Q: An arginine, held by its backbone against an antibody's heavy CDR-H3 loop, marks this site on the LuxR-type helix-turn-helix domain of GfsR, a probable transcriptional regulator from Streptomyces halstedii.

The target sequence is DSSPSLALSPQEREIMTRLASGLSVREIAVEMRLAEKTVRNYLSHIYGKLGVRSRSQALLRWLGHP

The starting Fv is VH: QVQLVQSGSELKKPGASVRISCKASGYTFTSYLINWVRQAPGQGLEWMGWIDTGTGKPTYAQAFTGRFVFSLDTSVNTAYLQINSLEAGDTAVYYCARALDSDTLALAYWGQGTLVTVSS VL: QSALTQPPSASGSPGQSVTISCTGTSSDIGGYNDVSWYQQHPGSAPKLIIYENSERPSGVPDRFSGSKSGNTASLTVSGLQAEDEADYYCSSRLTVLILVFGGGTKLTVL

Modelled complex:
């Protein structure tokens, strides 16, 4: 990764991939064997890295939607 | 105390244009998409698309690419739906809506709706 | 048109239970996409009553319950009351961000 401060970690990318597939926080937590609170903490960090405040906007940034 | 307040009803002739406003309050406007939903008289709900309030970029459902234009004025926390070249089939109630919270996509907050009537 | 199929009407007597179905495909309801349910009384905006398949927003009575199995989501209204007479819409996603509504079900309380 050429820009660590802008890049999502492998775990963060796994979370976003599942989120973009339509999984709820609960379903992501089950698949990844994490607590729901842990997934929400990851999402909070992901939003910060993407410069957004909501799941919808995070998904738009992740999917490259203009 | 999230609120979406829409502009009043409109009576228009075919071929005219209309612009509906949706003024948001009680939250950070640029943090949530604004969705637009149409409901023709006696019909169901139809998702029209959304506008990303952070970037100003719209996404339209397939049926609404063309005469329908979403826009924003972030200085007054307001989203707009403009309908050009109005047709009789555009007669409907138009709603704006926002997701429940930052972790959810479900539409919890709705404007009161704006009736647009297109009649010759 | 709508990818989500609902019966056009449903009915029940006060105190009974009514279940409204919402059938989609393996690429929406049958996949990982969340189902939401909306209640709409005449002249009013829709009200969210179920999200993420089975969760209730604050203020929605627990006699409203939702579930999803295979390609079908279900809304159950138990302890039916006159005020439950309304139109009910399911929604899900065709893609992660493209929302679709079902055709709606008119619930009549006999």
């Amino acid at each position: 990764d050429s820009s660590p401060s802008l890049a999502l970690s492998p775990q963060e990318r796994e979370i976003m991939t599942r989120l973009a597939s339509g999984l709820s926080v609960r379903e992501i937590a089950v698949e990844m064997r994490l607590a729901e609170k842990t997934v929400r903490n990851y999402l909070s960090h992901i939003y910060g890295k993407l410069g957004v405040r909501s799941r919808s906007q995070a998904l738009l940034r992740w999917l490259g939607h203009p | 105390q999230v609120q979406l307040v829409q502009s009043g009803s409109e009576l228009k002739k075919p071929g005219a244009s209309v612009r509906i406003s949706c003024k948001a309050s009680g939250y950070t406007f640029t943090s949530y998409l604004i969705n637009w939903v149409r409901q023709a008289p006696g019909q169901g709900l139809e998702w029209m698309g959304w506008i990303d309030t952070g970037t100003g970029k719209p996404t339209y459902a397939q049926a609404f690419t063309g005469r329908f234009v979403f826009s924003l004025d972030t200085s007054v926390n307001t989203a707009y739906l403009q309908i050009n070249s109005l047709e009789a089939g555009d007669t409907a109630v138009y709603y704006c809506a926002r997701a429940l919270d930052s972790d959810t996509l479900a539409l919890a907050y709705w404007g009161q709706g704006t009736l647009v009537t297109v009649s010759s | 048109q709508s990818a989500l199929t609902q019966p056009p009407s449903a009915s029940g007597s006060p105190g009974q239970s009514v279940t409204i179905s919402c059938t989609g495909t393996s690429s929406d309801i049958g996949g990982y996409n969340d189902v939401s349910w909306y209640q709409q009384h005449p002249g009013s905006a829709p009200k969210l009553i179920i999200y993420e398949n089975s969760e209730r927003p604050s203020g929605v009575p627990d006699r409203f319950s939702g579930s999803k199995s295979g390609n079908t989501a279900s809304l159950t209204v138990s302890g039916l009351q006159a005020e439950d007479e309304a139109d009910y819409y399911c929604s899900s996603r065709l893609t992660v961000l493209i929302l679709v509504f079902g055709g709606g079900t008119k619930l009549t309380v006999l």

What evidence is there to go on?

A: Every structure and outcome here is computed, and no affinity is measured. Numbering is sequential along each chain. Binder residues are marked heavy or light, and all others are the target's.

Q: Is this binder improved by S to T at heavy position 31 with D to S at heavy 103?

A: It appears not; predicted binding worsens. The original residues hydrogen-bond through their backbones to S54 and R55. The variant cannot be placed reliably on the target, and neither substitution can be blamed alone.

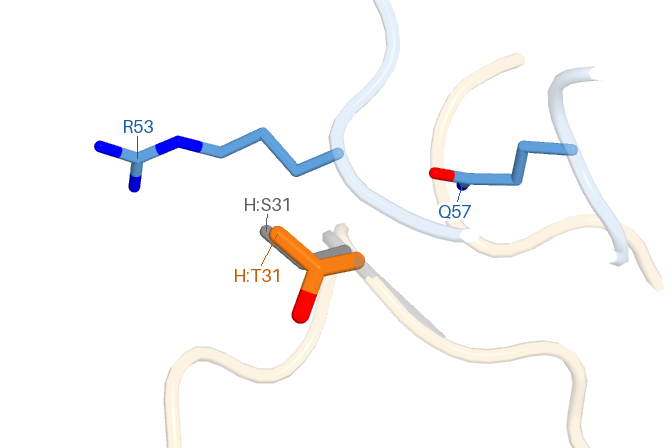
S to T at heavy 31 near R53 and Q57, with the old side chain gray, the new orange and target residues blue. Each close-up shows one of several predicted models, with close polar atoms joined by dashes; the discussion ignores those that don't recur across predictions.

Q: Should T to R at heavy 59 be avoided?

A: Not necessarily; it is predicted to be neutral. Threonine has no consistent contact and arginine only grazes H65, so the starting design stays.

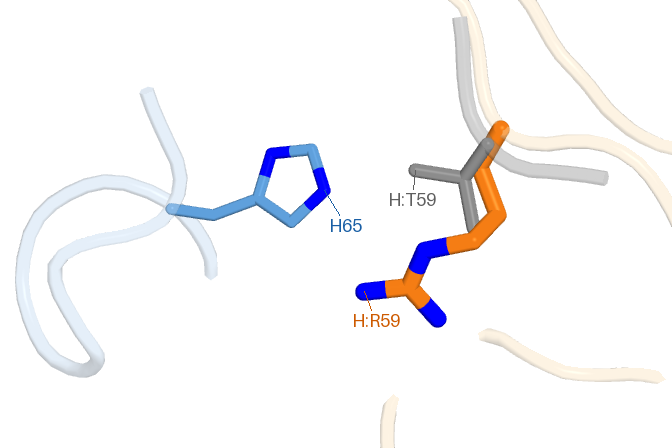
T to R at heavy 59, with H65.

Q: What consequence does N to I at light 33 have?

A: Essentially none for predicted binding. Asparagine brushes G22, and isoleucine brushes S21 too, probably burying too little to matter.

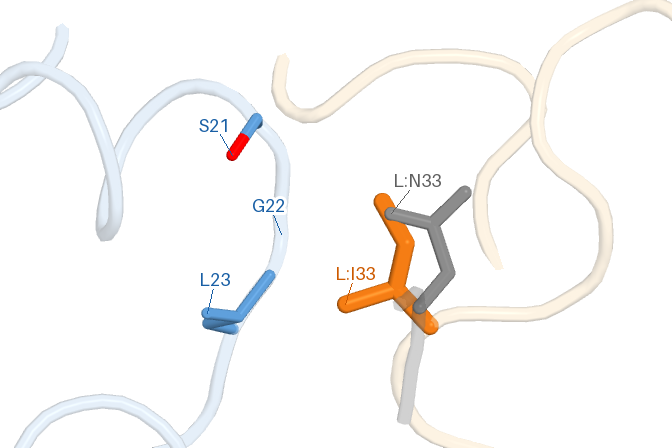
N to I at light 33, with S21, G22 and L23.

Q: Is the binder improved by D to M at heavy 103?

A: It appears so, by a large predicted margin. Aspartate offers a backbone hydrogen bond to R55, whereas methionine lies against R40, L43 and Y47. Filling this largely nonpolar patch probably outweighs losses elsewhere, including heavy D52's salt bridge to R61. This becomes the working design.

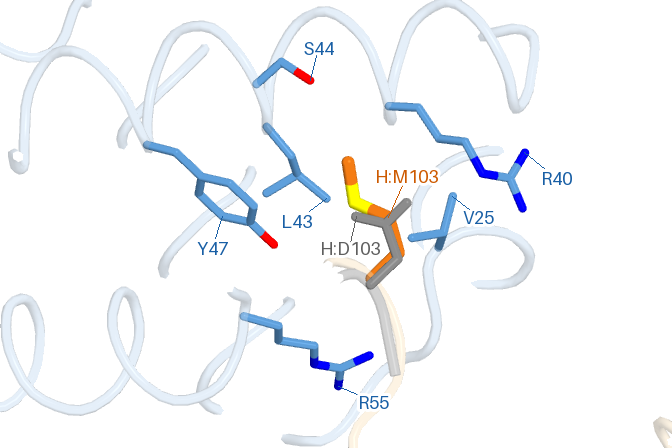
D to M at heavy 103, with R40, L43, Y47 and R55.

Q: Should D to Q at light 34 be avoided?

A: No, it boosts predicted binding and is kept. Aspartate puts a negative charge near E27. Neutral glutamine plausibly relieves that repulsion, and it hydrogen-bonds to E27 and the G22 backbone.

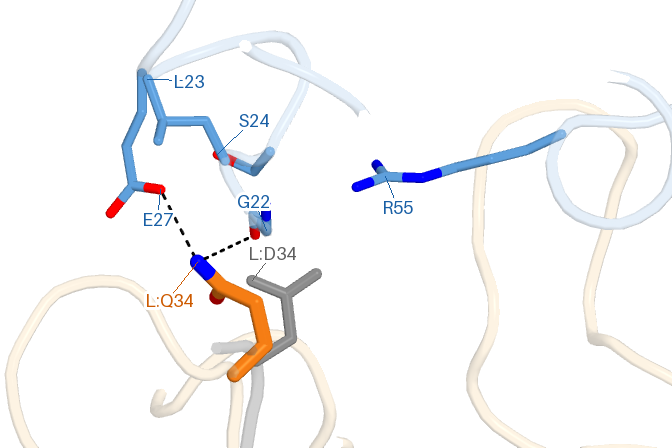
D to Q at light 34, with G22 and E27.

Q: What does S to D at heavy 102 do?

A: Predicted binding becomes much weaker, so serine stays. Both residues make backbone hydrogen bonds to Y47 and R55, so the contacts don't explain it. A carboxylate may be costly to shield from water here.

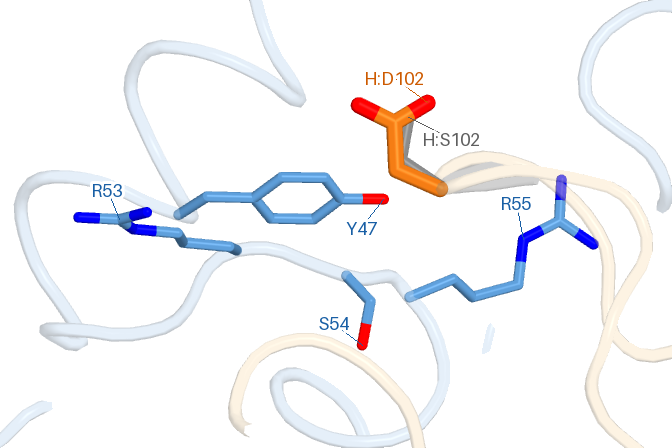
S to D at heavy 102, with Y47 and R55.

Q: Does S to N at heavy 31 with E to D at light 52 improve the binder?

A: It appears not; predicted binding hardly changes. Asparagine preserves serine's contacts with R53 and S54, while the shorter aspartate scarcely reaches S24, where glutamate rests. Neither is kept.

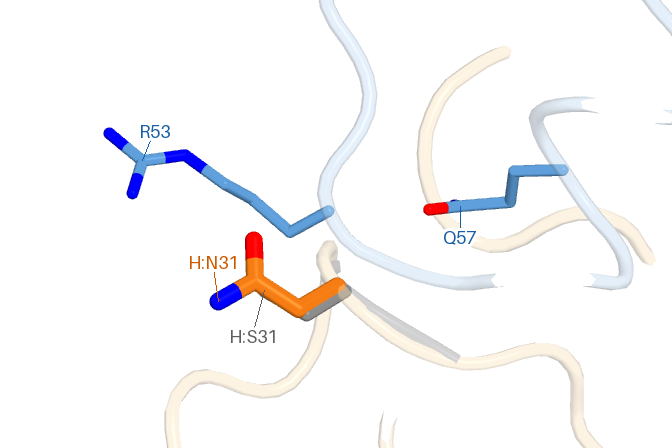
S to N at heavy 31, with R53 and Q57.

Q: Should Y to K at light 32 be avoided?

A: No, predicted binding improves, and lysine joins the working design. It gives up tyrosine's hydrogen bond to E31, keeps L23 and adds S21. Positive charge may suit the neighborhood of E27 and E31, though no salt bridge appears.

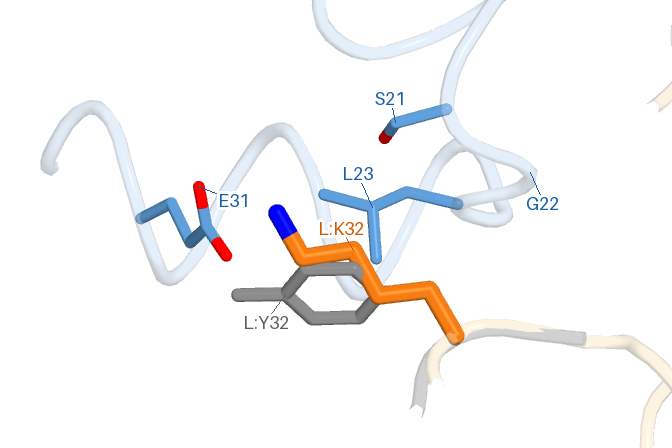
Y to K at light 32, with S21, L23 and E31.

Q: What follows from G to R at heavy 54 with K to F at heavy 57?

A: Predicted binding becomes stronger, and both are kept. Glycine only skims Q57, while arginine reaches V52 and R61 and hydrogen-bonds to the P66 backbone, despite R61's like charge. Phenylalanine trades lysine's contact with P66 for H65. Wider coverage may explain the gain, but the credit cannot be divided.

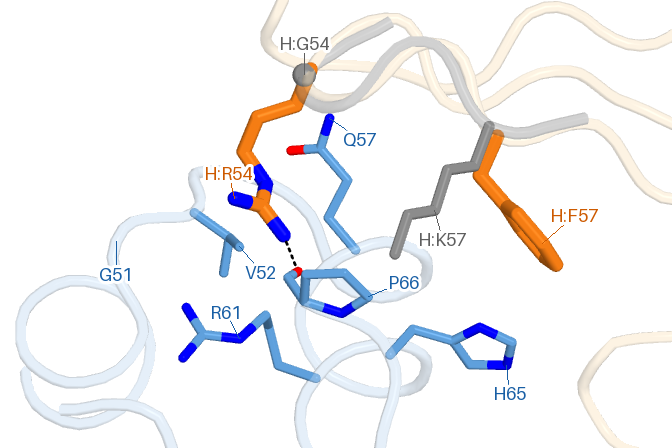
G to R at heavy 54 and K to F at heavy 57, with V52, R61, H65 and P66.

Q: Is the binder improved by Y to F at heavy 32 with M to F at heavy 103?

A: It appears not; the prediction is about level. Heavy 32 meets S54 with or without its hydroxyl. At heavy 103, the ring keeps methionine's contacts with V25, R40 and L43, loses Y47 and adds a backbone hydrogen bond to R55. The working design stands.

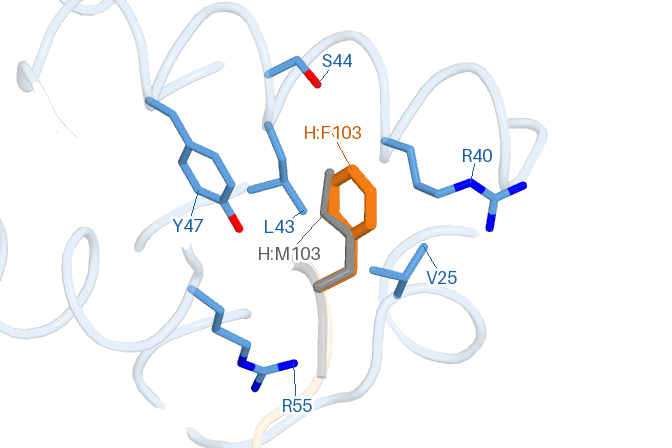
M to F at heavy 103, with V25, R40, L43 and Y47.

Q: Should the combination of T to Q at heavy 59, M to F at heavy 103 and V to P at light 96 be avoided?

A: No, it boosts predicted binding, and all three carry forward. Heavy 59 still has no lasting contact, heavy 103 again loses Y47, and proline touches A20 and L59 as valine does. Proline might stiffen CDR-L3, but the contacts give no clear cause and no substitution is isolated.

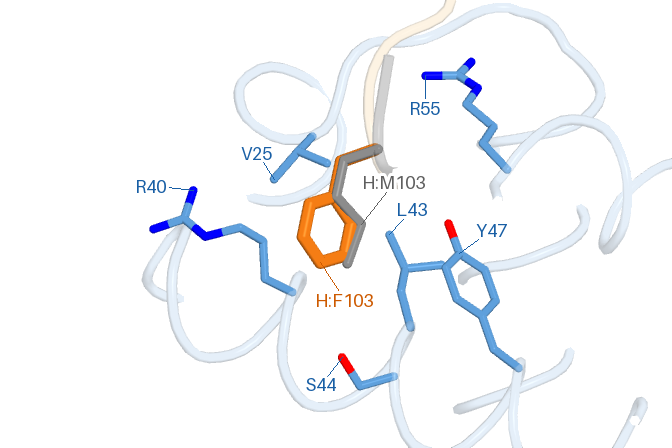
M to F at heavy 103, with V25, R40 and L43.

Q: What consequence does N to S at light 33 have?

A: Predicted binding is practically unchanged. Serine loses asparagine's faint touch on S21 and G22, which apparently contributes little. Asparagine stays.

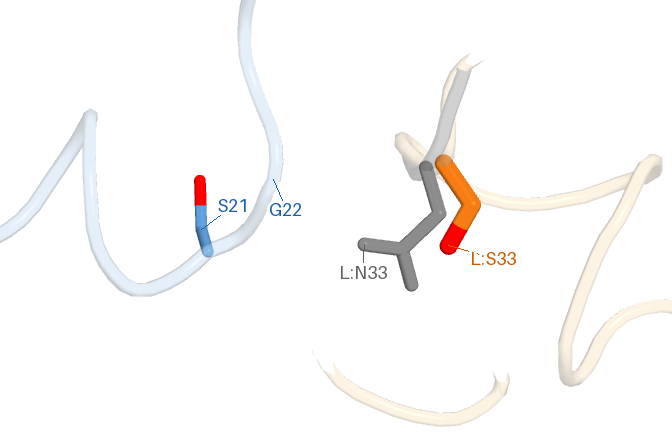
N to S at light 33, with S21 and G22.

Q: Does N to H at light 33 improve the binder?

A: It appears not; the predicted result is similar, and histidine is not kept. It too loses S21 and G22, and neighboring light Q34 lets go of E27 without evident cost.

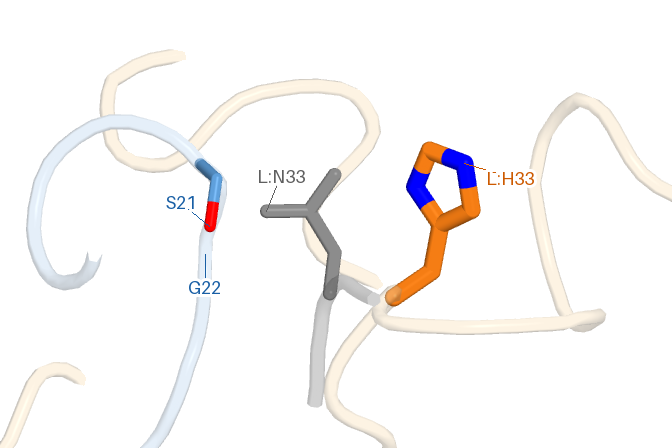
N to H at light 33, with S21 and G22.

Q: Should S to T at heavy 31, W to Q at heavy 50 and S to D at heavy 102 be avoided together?

A: Yes, predicted binding drops, and the variant is set aside. Threonine retains serine's contacts and adds a backbone hydrogen bond to Q57, but glutamine loses tryptophan's hold on L60. Aspartate keeps its backbone bonds yet is unfavorable alone, so the tryptophan's share is uncertain.

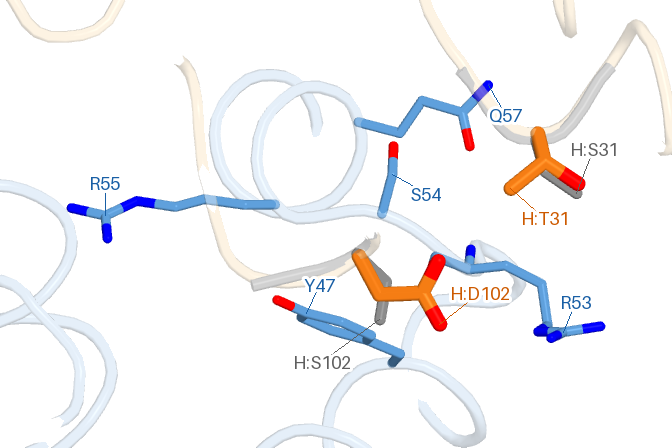
S to D at heavy 102 and S to T at heavy 31, with Y47, S54, R55 and Q57.

Q: What comes of Y to F at heavy 32, Q to E at light 34 and E to D at light 55?

A: Predicted binding stays about the same, and none is kept. Heavy 32 still meets S54, and light 55 retains its salt bridge to R26. Light 34 exchanges hydrogen bonds to G22 and E27 for a salt bridge to R55, which may offset its returning negative charge.

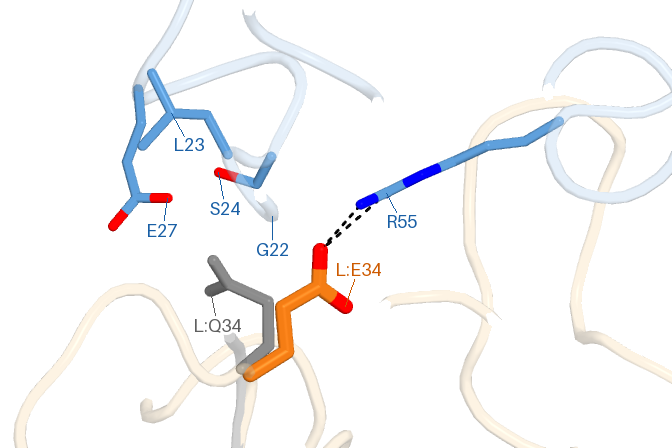
Q to E at light 34, with G22, E27 and R55.

Q: Which design comes out best?

A: The working design with heavy R54, F57, Q59 and F103 and light K32, Q34 and P96. Its modelled interface is confident, and its predicted binding is far better than at the start.

Its sequence is VH: QVQLVQSGSELKKPGASVRISCKASGYTFTSYLINWVRQAPGQGLEWMGWIDTRTGFPQYAQAFTGRFVFSLDTSVNTAYLQINSLEAGDTAVYYCARALDSFTLALAYWGQGTLVTVSS VL: QSALTQPPSASGSPGQSVTISCTGTSSDIGGKNQVSWYQQHPGSAPKLIIYENSERPSGVPDRFSGSKSGNTASLTVSGLQAEDEADYYCSSRLTPLILVFGGGTKLTVL

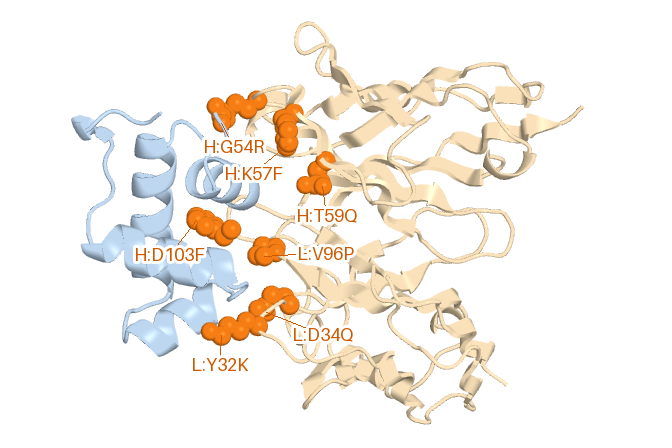
The final complex, with the target pale blue, the binder pale orange and side chains that differ from the start as orange spheres.

Q: What does this target want from a binder?

A: The predictions favor a large hydrophobic side chain, methionine or phenylalanine, at heavy 103 against V25, R40 and L43. Beside it they favor serine at heavy 102, whose backbone bonds to Y47 and R55. They also favor glutamine at light 34 facing E27, lysine at light 32 over S21 and L23, and heavy R54 with F57 toward the target's C-terminus.

Heavy W50 and light P96 and L97 cover the nonpolar surface of A20, L59 and L60, though their individual worth is untested. Light 33 tolerates varied side chains. The predictions argue against aspartate at heavy 102 above all, and against leaving it at heavy 103 or light 34.